A three-helix minibinder against a Nitrospirota nucleotidyltransferase domain

A phenylalanine, flanked by a proline and a leucine near the start of a helix, marks the binding site on this polymerase beta nucleotidyltransferase domain-containing protein from an unclassified Nitrospirota bacterium. The binder is a 63-residue miniprotein. All structures and outcomes described here come from computed models of the complex, and none is measured.

Target sequence: MLRTTRRERIKSLAEDFNLDLIILFRMESKGLSCKKNDIDIAVRCNKKECDTHWDRGLVKAMADIFNNSRIALYQINEADPFLLFEIAYDGVPIYEKTQETYAAFQAWALDKFKKAEATLKQAQAMARL

Starting binder: SFLDFLLRSFSDRELKPILRQQRALFHRYKAEFAREGLDKTEDEIGAAAMLEMQAIIAREYGR

Predicted structure:
Amino acid sequence: MLRTTRRERIKSLAEDFNLDLIILFRMESKGLSCKKNDIDIAVRCNKKECDTHWDRGLVKAMADIFNNSRIALYQINEADPFLLFEIAYDGVPIYEKTQETYAAFQAWALDKFKKAEATLKQAQAMARL
Amino acid sequence: SFLDFLLRSFSDRELKPILRQQRALFHRYKAEFAREGLDKTEDEIGAAAMLEMQAIIAREYGR
Repeated sequence: MLRTTRRERIKSLAEDFNLDLIILFRMESKGLSCKKNDIDIAVRCNKKECDTHWDRGLVKAMADIFNNSRIALYQINEADPFLLFEIAYDGVPIYEKTQETYAAFQAWALDKFKKAEATLKQAQAMARL
Repeated sequence: SFLDFLLRSFSDRELKPILRQQRALFHRYKAEFAREGLDKTEDEIGAAAMLEMQAIIAREYGR
């Protein structure tokens, strides 16, 4: 039986949990600031197939794959706009369902940041009237 | 724009902590508005957080 690569294990995990995107981020900041090397992983799942119990199983599976018990898991589906932008700016996709999935996520995350700014500009303009 | 300003003004090393602080402000305002019974949209909460972040940047980074 051939050994399963980390890439193949991640793909199987994504299929089992119905994920369309897995992103590592904060990789450059992990050197010195944390008592253990946390692995910050953002995931996005298809909305109908996410359930409330997958996060515990997903964290355990990720810990096994990365041989690291300190997995910080972030659900893209529930993330605030500034976390989404950090993930899009700093992230490295390790799984995407299609070749365009990560690029589309980046554009969407950027748009959410821009919408918050547009709201601020509107409020500032109204205050001057 | 504020986004363009951030990307031009800060290195990657400087920007990442700023974005994390921005996120922390978002959650603080979200919690404050909820406690006050104010029904604020995500964009309105984000706007409040951005306004304070602009003040922090001006004070702490000279920008």

That phenylalanine is the target's Phe82. It lies in a largely nonpolar patch with Pro81, Phe85, Phe113 and Ala116, bordered by Arg26, Asp80, Glu86, Tyr89, Asp90 and Glu117. Each round makes one mutation in the binder and compares it with the running best, which at first is the starting design.

The first round is p.Arg23Lys, in the binder's second helix. Arg23 forms a salt bridge with the target's Asp80, touches Leu83 and lies near the like-charged Arg26. The variant is predicted to underperform the running best by a wide margin. No reliable complex emerges, so its contacts cannot be read. Keeping the positive charge is evidently not enough, though the cause of the loss is unclear.

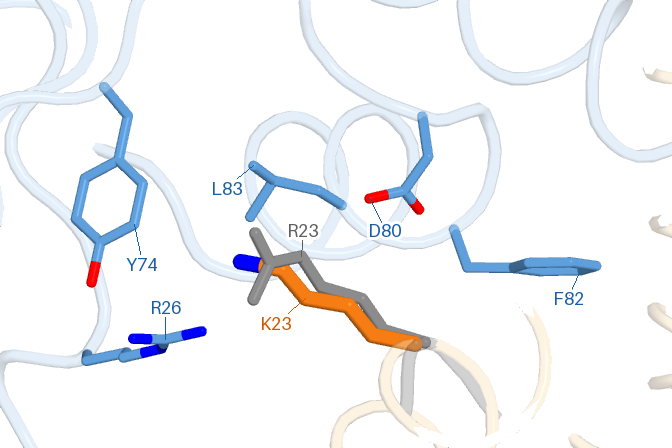
The p.Arg23Lys variant laid onto the earlier pose near Arg26, Asp80 and Leu83, with the old side chain gray, the new one orange and target residues blue. Each close-up shows one of several predicted models, with close polar atoms joined by dashes; only those that persist from model to model count as bonds in the text.

In the third helix, p.Ala47Gln replaces an alanine that rests against the target's Thr119 and Leu120. Set against the running best, its predicted binding is judged far worse, and the model cannot place the binder with confidence. A methyl group allows a close approach between helices, which the longer, polar glutamine probably obstructs.

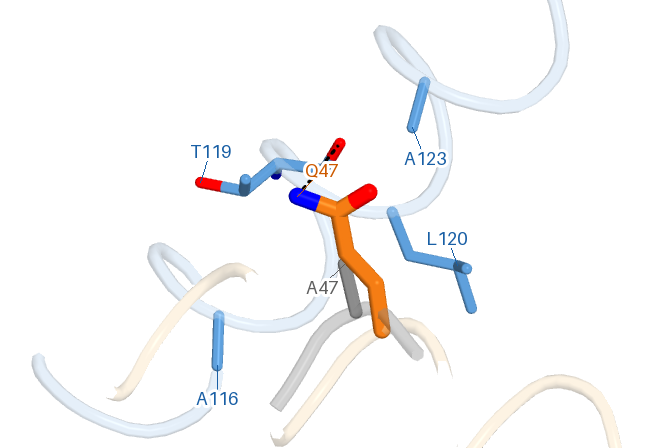
The p.Ala47Gln mutation beside target Ala116, Thr119 and Leu120.

Leu19, in the second helix, lies against the target's Phe85. Introducing p.Leu19Pro brings a steep decline in predicted binding and leaves the docking uncertain. Proline gives up much of leucine's nonpolar reach and lacks the backbone NH that a helix needs, so both packing and fold may suffer.

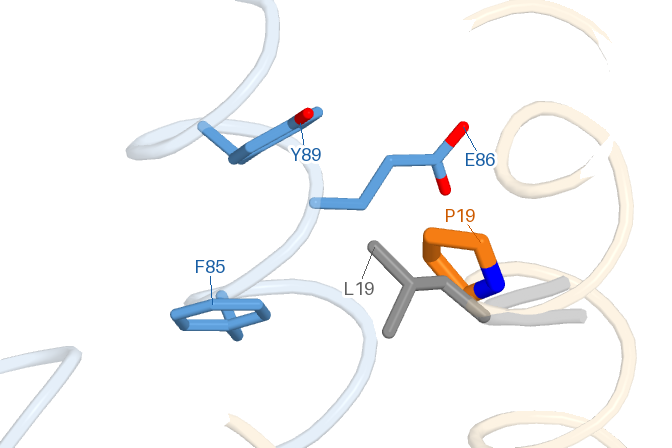
The p.Leu19Pro variant laid onto the earlier pose, with target Phe85, Glu86 and Tyr89.

The same leucine over Phe85 is the subject of p.Leu19Arg. The prediction reads as a large loss in affinity, again without a dependable pose. Arginine is comfortable in helices, so the likely common thread at this position is the loss of a hydrophobic partner for the aromatic ring.

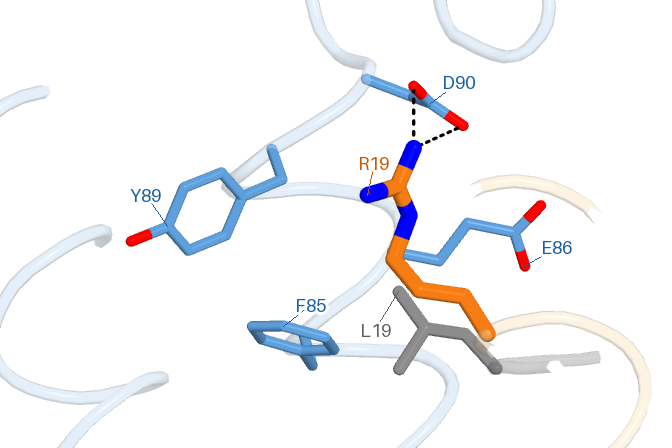
The p.Leu19Arg mutation among target Phe85, Glu86, Tyr89 and Asp90.

The binder's Asp43, early in the third helix, touches the target's Lys115 and Thr119. When p.Asp43Val is modeled, the complex is severely destabilized and has no well-defined arrangement. Valine removes a negative charge near a lysine, and its branched side chain is a modest helix former; either could contribute.

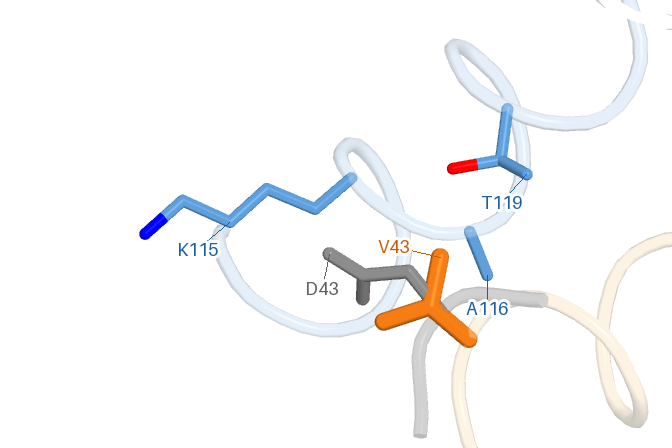
The p.Asp43Val mutation with target Lys115, Ala116 and Thr119.

A turn further along, Gly46 only grazes the target's Phe82 and Ala116. With p.Gly46Val, predicted binding is weaker than that of the running best. The valine does engage Pro81, Phe82 and Ala116, and the binder's Ala49 reaches Phe82. However, the second helix loses the salt bridge from Arg20 to Glu86, along with the packing of Phe26 against Pro81 and of His27 against Asp80. The added bulk seems to act as a wedge, making local contacts at the expense of others.

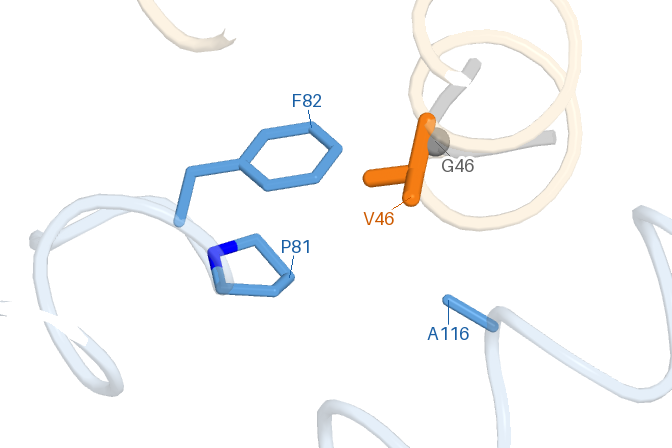
The p.Gly46Val mutation facing target Pro81, Phe82 and Ala116.

In the first helix, p.Leu6Lys changes a residue that has only a glancing contact with the target's Phe113. The variant's predicted binding falls far short of the running best, and its placement is unresolved. So faint a contact does not explain the result. The leucine may help hold the binder's own helices together, a task poorly suited to a charged side chain.

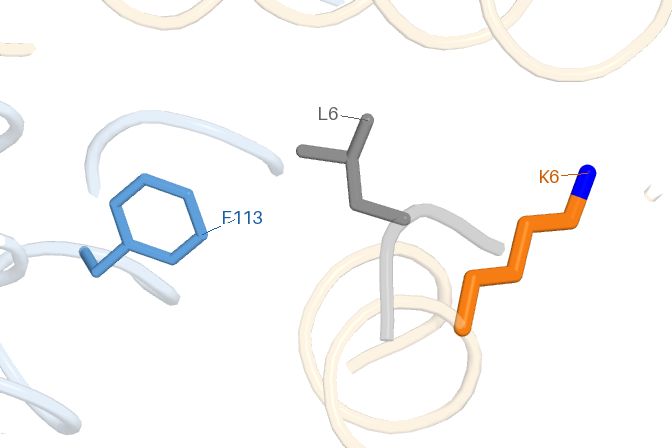
The p.Leu6Lys mutation near target Phe113.

The binder's Arg20 forms a salt bridge with the target's Glu86 while lying against Arg26, despite their shared charge. Compared with the running best, p.Arg20Leu is judged much worse in predicted binding, with no trustworthy complex to inspect. Leucine removes any repulsion but also the ion pair, and it is probably a poor match for this charged rim.

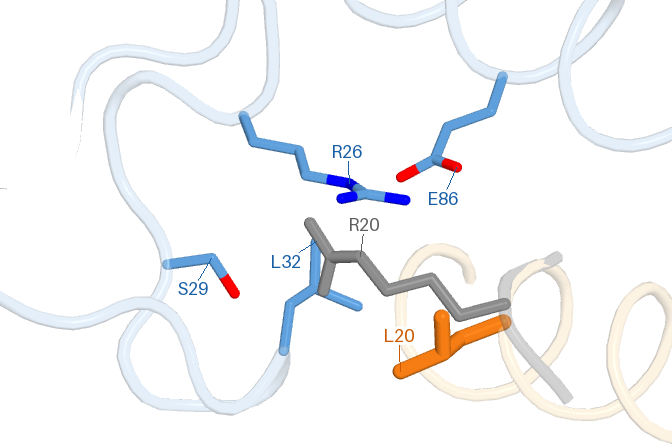
The p.Arg20Leu mutation with target Arg26, Ser29, Leu32 and Glu86.

Ala49, in the third helix, just brushes the target's Phe82. Substituting it, in p.Ala49Tyr, produces a sharp drop in predicted binding, and the model settles on no convincing orientation. Aromatic rings often pair well, but there may be no room for one between Phe82 and the binder's own helices.

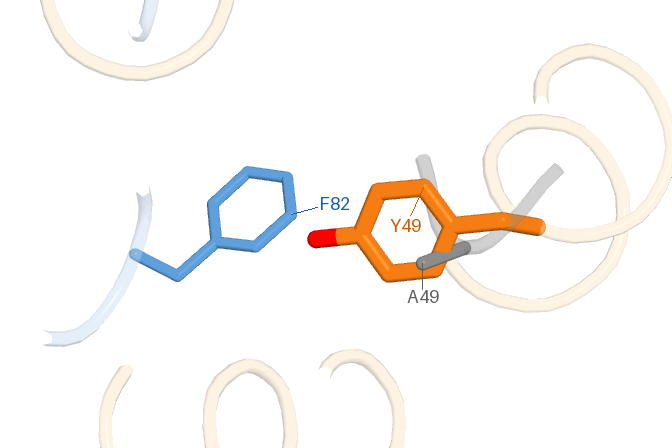
The p.Ala49Tyr variant laid onto the earlier pose, beside target Phe82.

The next round, p.Phe26Asp, concerns a second-helix ring that covers the target's Asp80, Pro81 and Phe82. The forecast is a major loss in affinity, with the binding mode left in doubt. Aspartate would strip away a broad nonpolar surface and put a negative charge near Asp80, both plausible penalties.

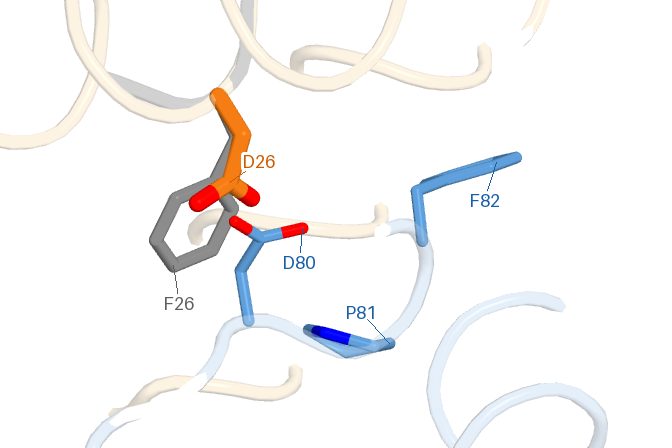
The p.Phe26Asp mutation over target Asp80, Pro81 and Phe82.

At the start of the second helix, Asp12 leans on the target's Tyr89 and hydrogen-bonds to it. When p.Asp12Gln is modeled, the stability of the complex is essentially unaffected. Glutamine still touches Tyr89 but hydrogen-bonds to Asp90 instead, while the binder's Leu3 loses contact with Leu110. The original hydrogen bond appears dispensable, and the mutation is not carried forward.

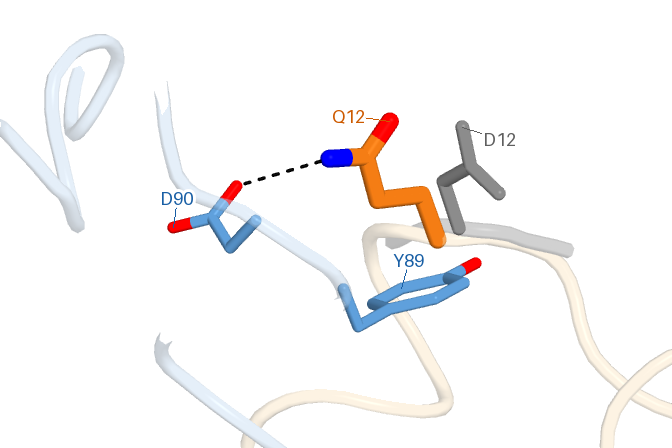
The p.Asp12Gln mutation next to target Tyr89 and Asp90.

With p.Asp12Gly, the side chain that bonds to Tyr89 is removed altogether. Predicted binding is on par with that of the running best, which stays in place. Glycine scarcely reaches the tyrosine, so this position probably contributes little. At the edge of an interface, water can often replace a hydrogen-bond partner at small cost.

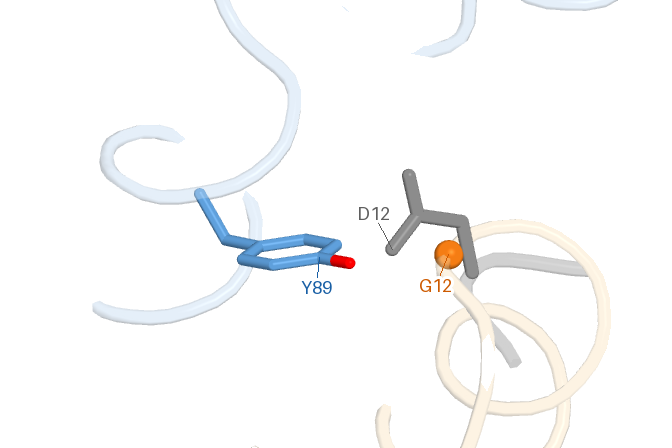
The p.Asp12Gly mutation next to target Tyr89.

Met50 extends from the third helix to the target's Phe82, Phe113, Ala116 and Glu117. The p.Met50Gln variant is expected to bind far less well than the running best, and it yields no credible docked structure. Glutamine is similar in length, but its amide needs hydrogen-bond partners that this mostly hydrophobic pocket is unlikely to supply.

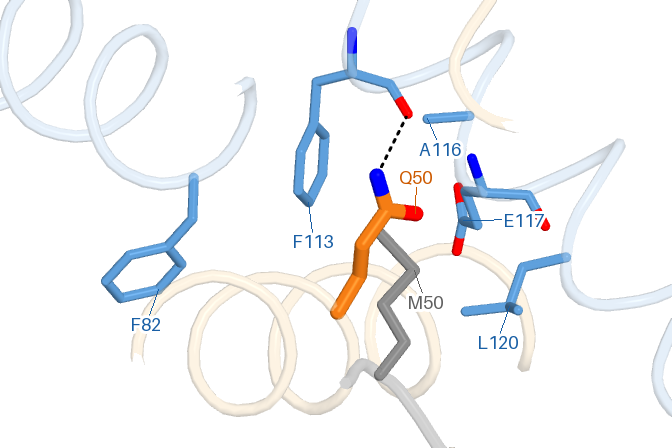
The p.Met50Gln mutation amid target Phe82, Phe113, Ala116, Glu117 and Leu120.

In the first helix, Leu7 rests on the target's Tyr89. Weighed against the running best, p.Leu7Glu is judged worse in predicted binding. The glutamate hardly meets the ring, and the binder's Leu3 loses its contact with Lys114. Trading a nonpolar side chain for a carboxylate seems to loosen this helix's hold.

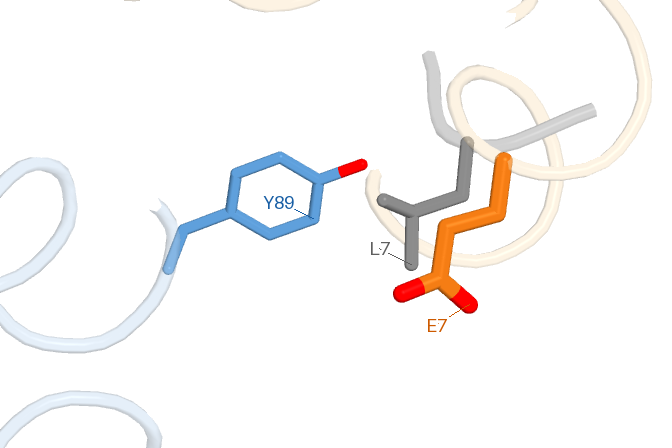
The p.Leu7Glu mutation near target Tyr89.

Gln22, in the second helix, lies against the target's Phe82. Introducing p.Gln22Leu gives a large improvement in predicted binding, and the variant becomes the running best. Leucine keeps the Phe82 contact, and the binder's Ala49 now also meets the ring. At the amino terminus, Ser1 and the backbone of Leu3 gain hydrogen bonds to Glu117, although Leu3 gives up Leu110 and Lys114. Covering Phe82 with hydrocarbon probably avoids the cost of burying an amide, and the distant changes suggest that the binder seats a little differently.

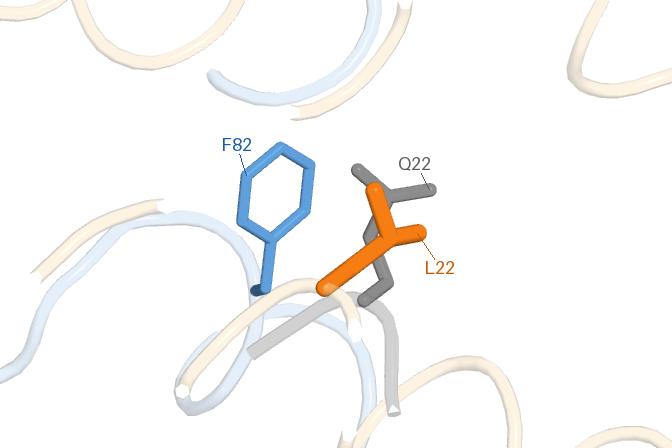
The p.Gln22Leu mutation against target Phe82.

On this leucine-bearing design, p.Ser1Met alters the terminal residue, which hydrogen-bonds to the target's Glu117. The prediction shows no real difference in affinity, and the serine stays. Methionine bonds to Glu117 through its backbone, and the binder's Phe2 picks up Phe113. Side-chain identity may matter little where the main chain can supply the bond.

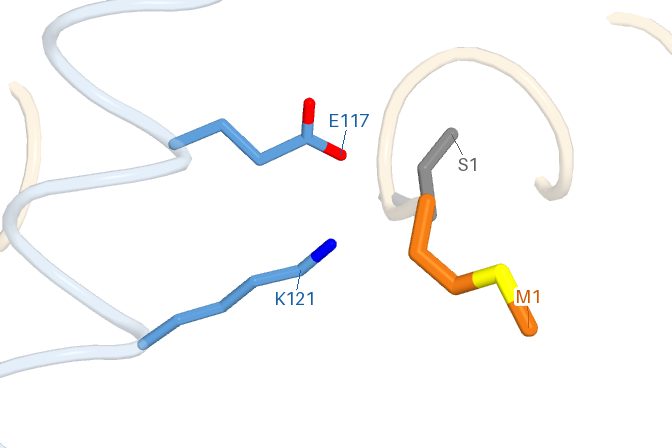
The p.Ser1Met mutation with target Glu117 and Lys121.

The neighboring Phe2 both touches the target's Glu117 and makes a backbone hydrogen bond to it. When p.Phe2Glu is modeled, the complex is destabilized. Those contacts persist, but like charges now sit close together, and the bonds from Ser1 and Leu3 to Glu117 disappear. Further away, the binder's Lys16 loses its packing against Asp90 and Arg23 gains contact with Phe82. Repulsion between the glutamates is the likely source of the disturbance.

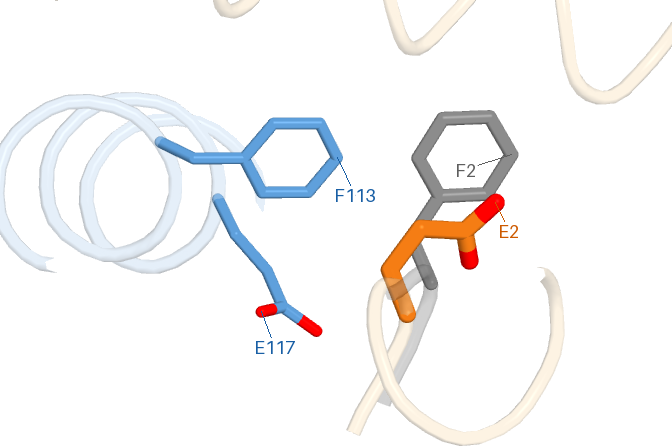
The p.Phe2Glu mutation beside target Phe113 and Glu117.

With p.Arg23Ser, attention returns to the arginine that pairs with the target's Asp80 and touches Leu83, close to Arg26. Predicted binding is stronger than that of the running best, and this variant takes over, retaining Leu22. Serine hydrogen-bonds to Asp80, while the salt bridge, the Leu83 contact and the clash of charge with Arg26 are gone. A small, neutral donor may satisfy Asp80 without the repulsion that arginine or lysine would bring. Lysine was tried before Leu22 arrived, however, so that comparison is imperfect.

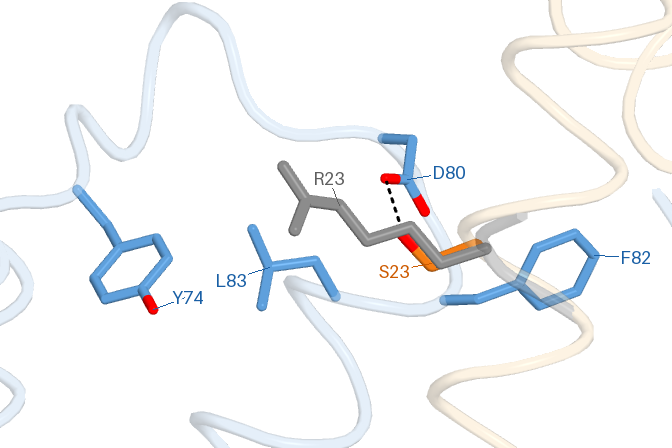
The p.Arg23Ser mutation with target Tyr74, Asp80, Phe82 and Leu83.

The p.Met50Leu round revisits the methionine lodged among the target's Phe82, Phe113, Ala116 and Glu117. The variant's predicted binding parallels that of the running best, so methionine is retained. Leucine meets the same residues, while the binder's Leu22 gains Phe113 and Phe2 loses its packing against Glu117. Taken with the glutamine result, this suggests that the pocket needs hydrophobic character more than methionine's particular shape.

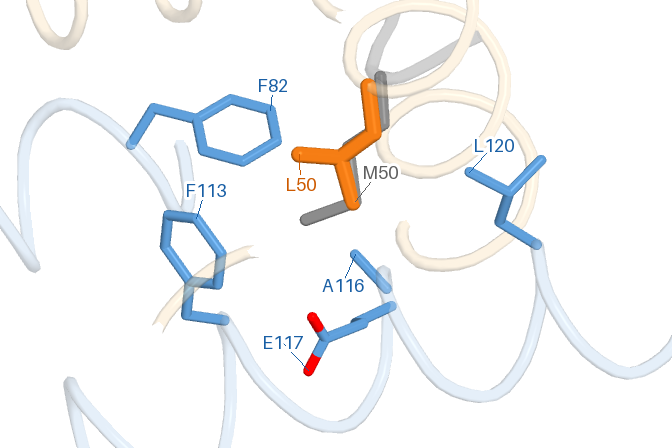
The p.Met50Leu mutation amid target Phe82, Phe113, Ala116, Glu117 and Leu120.

The best design overall carries p.Gln22Leu and p.Arg23Ser. Its interface is modeled with confidence, and it is predicted to bind far better than the starting design.

Final binder: SFLDFLLRSFSDRELKPILRQLSALFHRYKAEFAREGLDKTEDEIGAAAMLEMQAIIAREYGR

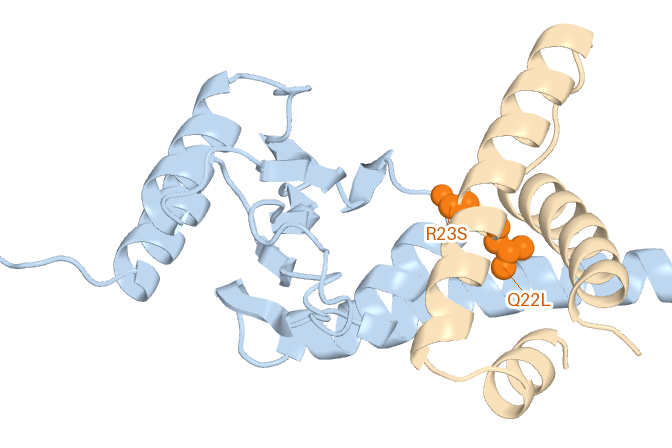
The whole final complex, with the target pale blue, the binder pale orange and the side chains that differ from the start as orange spheres.

For this target, the predictions favor a close, nonpolar enclosure of Phe82, provided by the binder's Leu22, Phe26 and methionine or leucine at position 50. They also favor leucine at position 19, against the target's Phe85, and at positions 6 and 7 of the first helix. Polar or charged replacements fare poorly at these sites, as does proline at 19. Where the third helix approaches the target, small residues are preferred: Gly46, Ala47 and Ala49 each outperform the larger side chain tried.

Around the rim, the predictions favor keeping the binder's Arg20 opposite Glu86 and its Asp43 near Lys115, with a small neutral hydrogen-bond donor at position 23 for Asp80. Binder positions 1 and 12 tolerate the changes tried. The features to avoid are an acidic side chain beside the target's Glu117, polar groups buried against its aromatic patch, and bulk that holds the helices apart.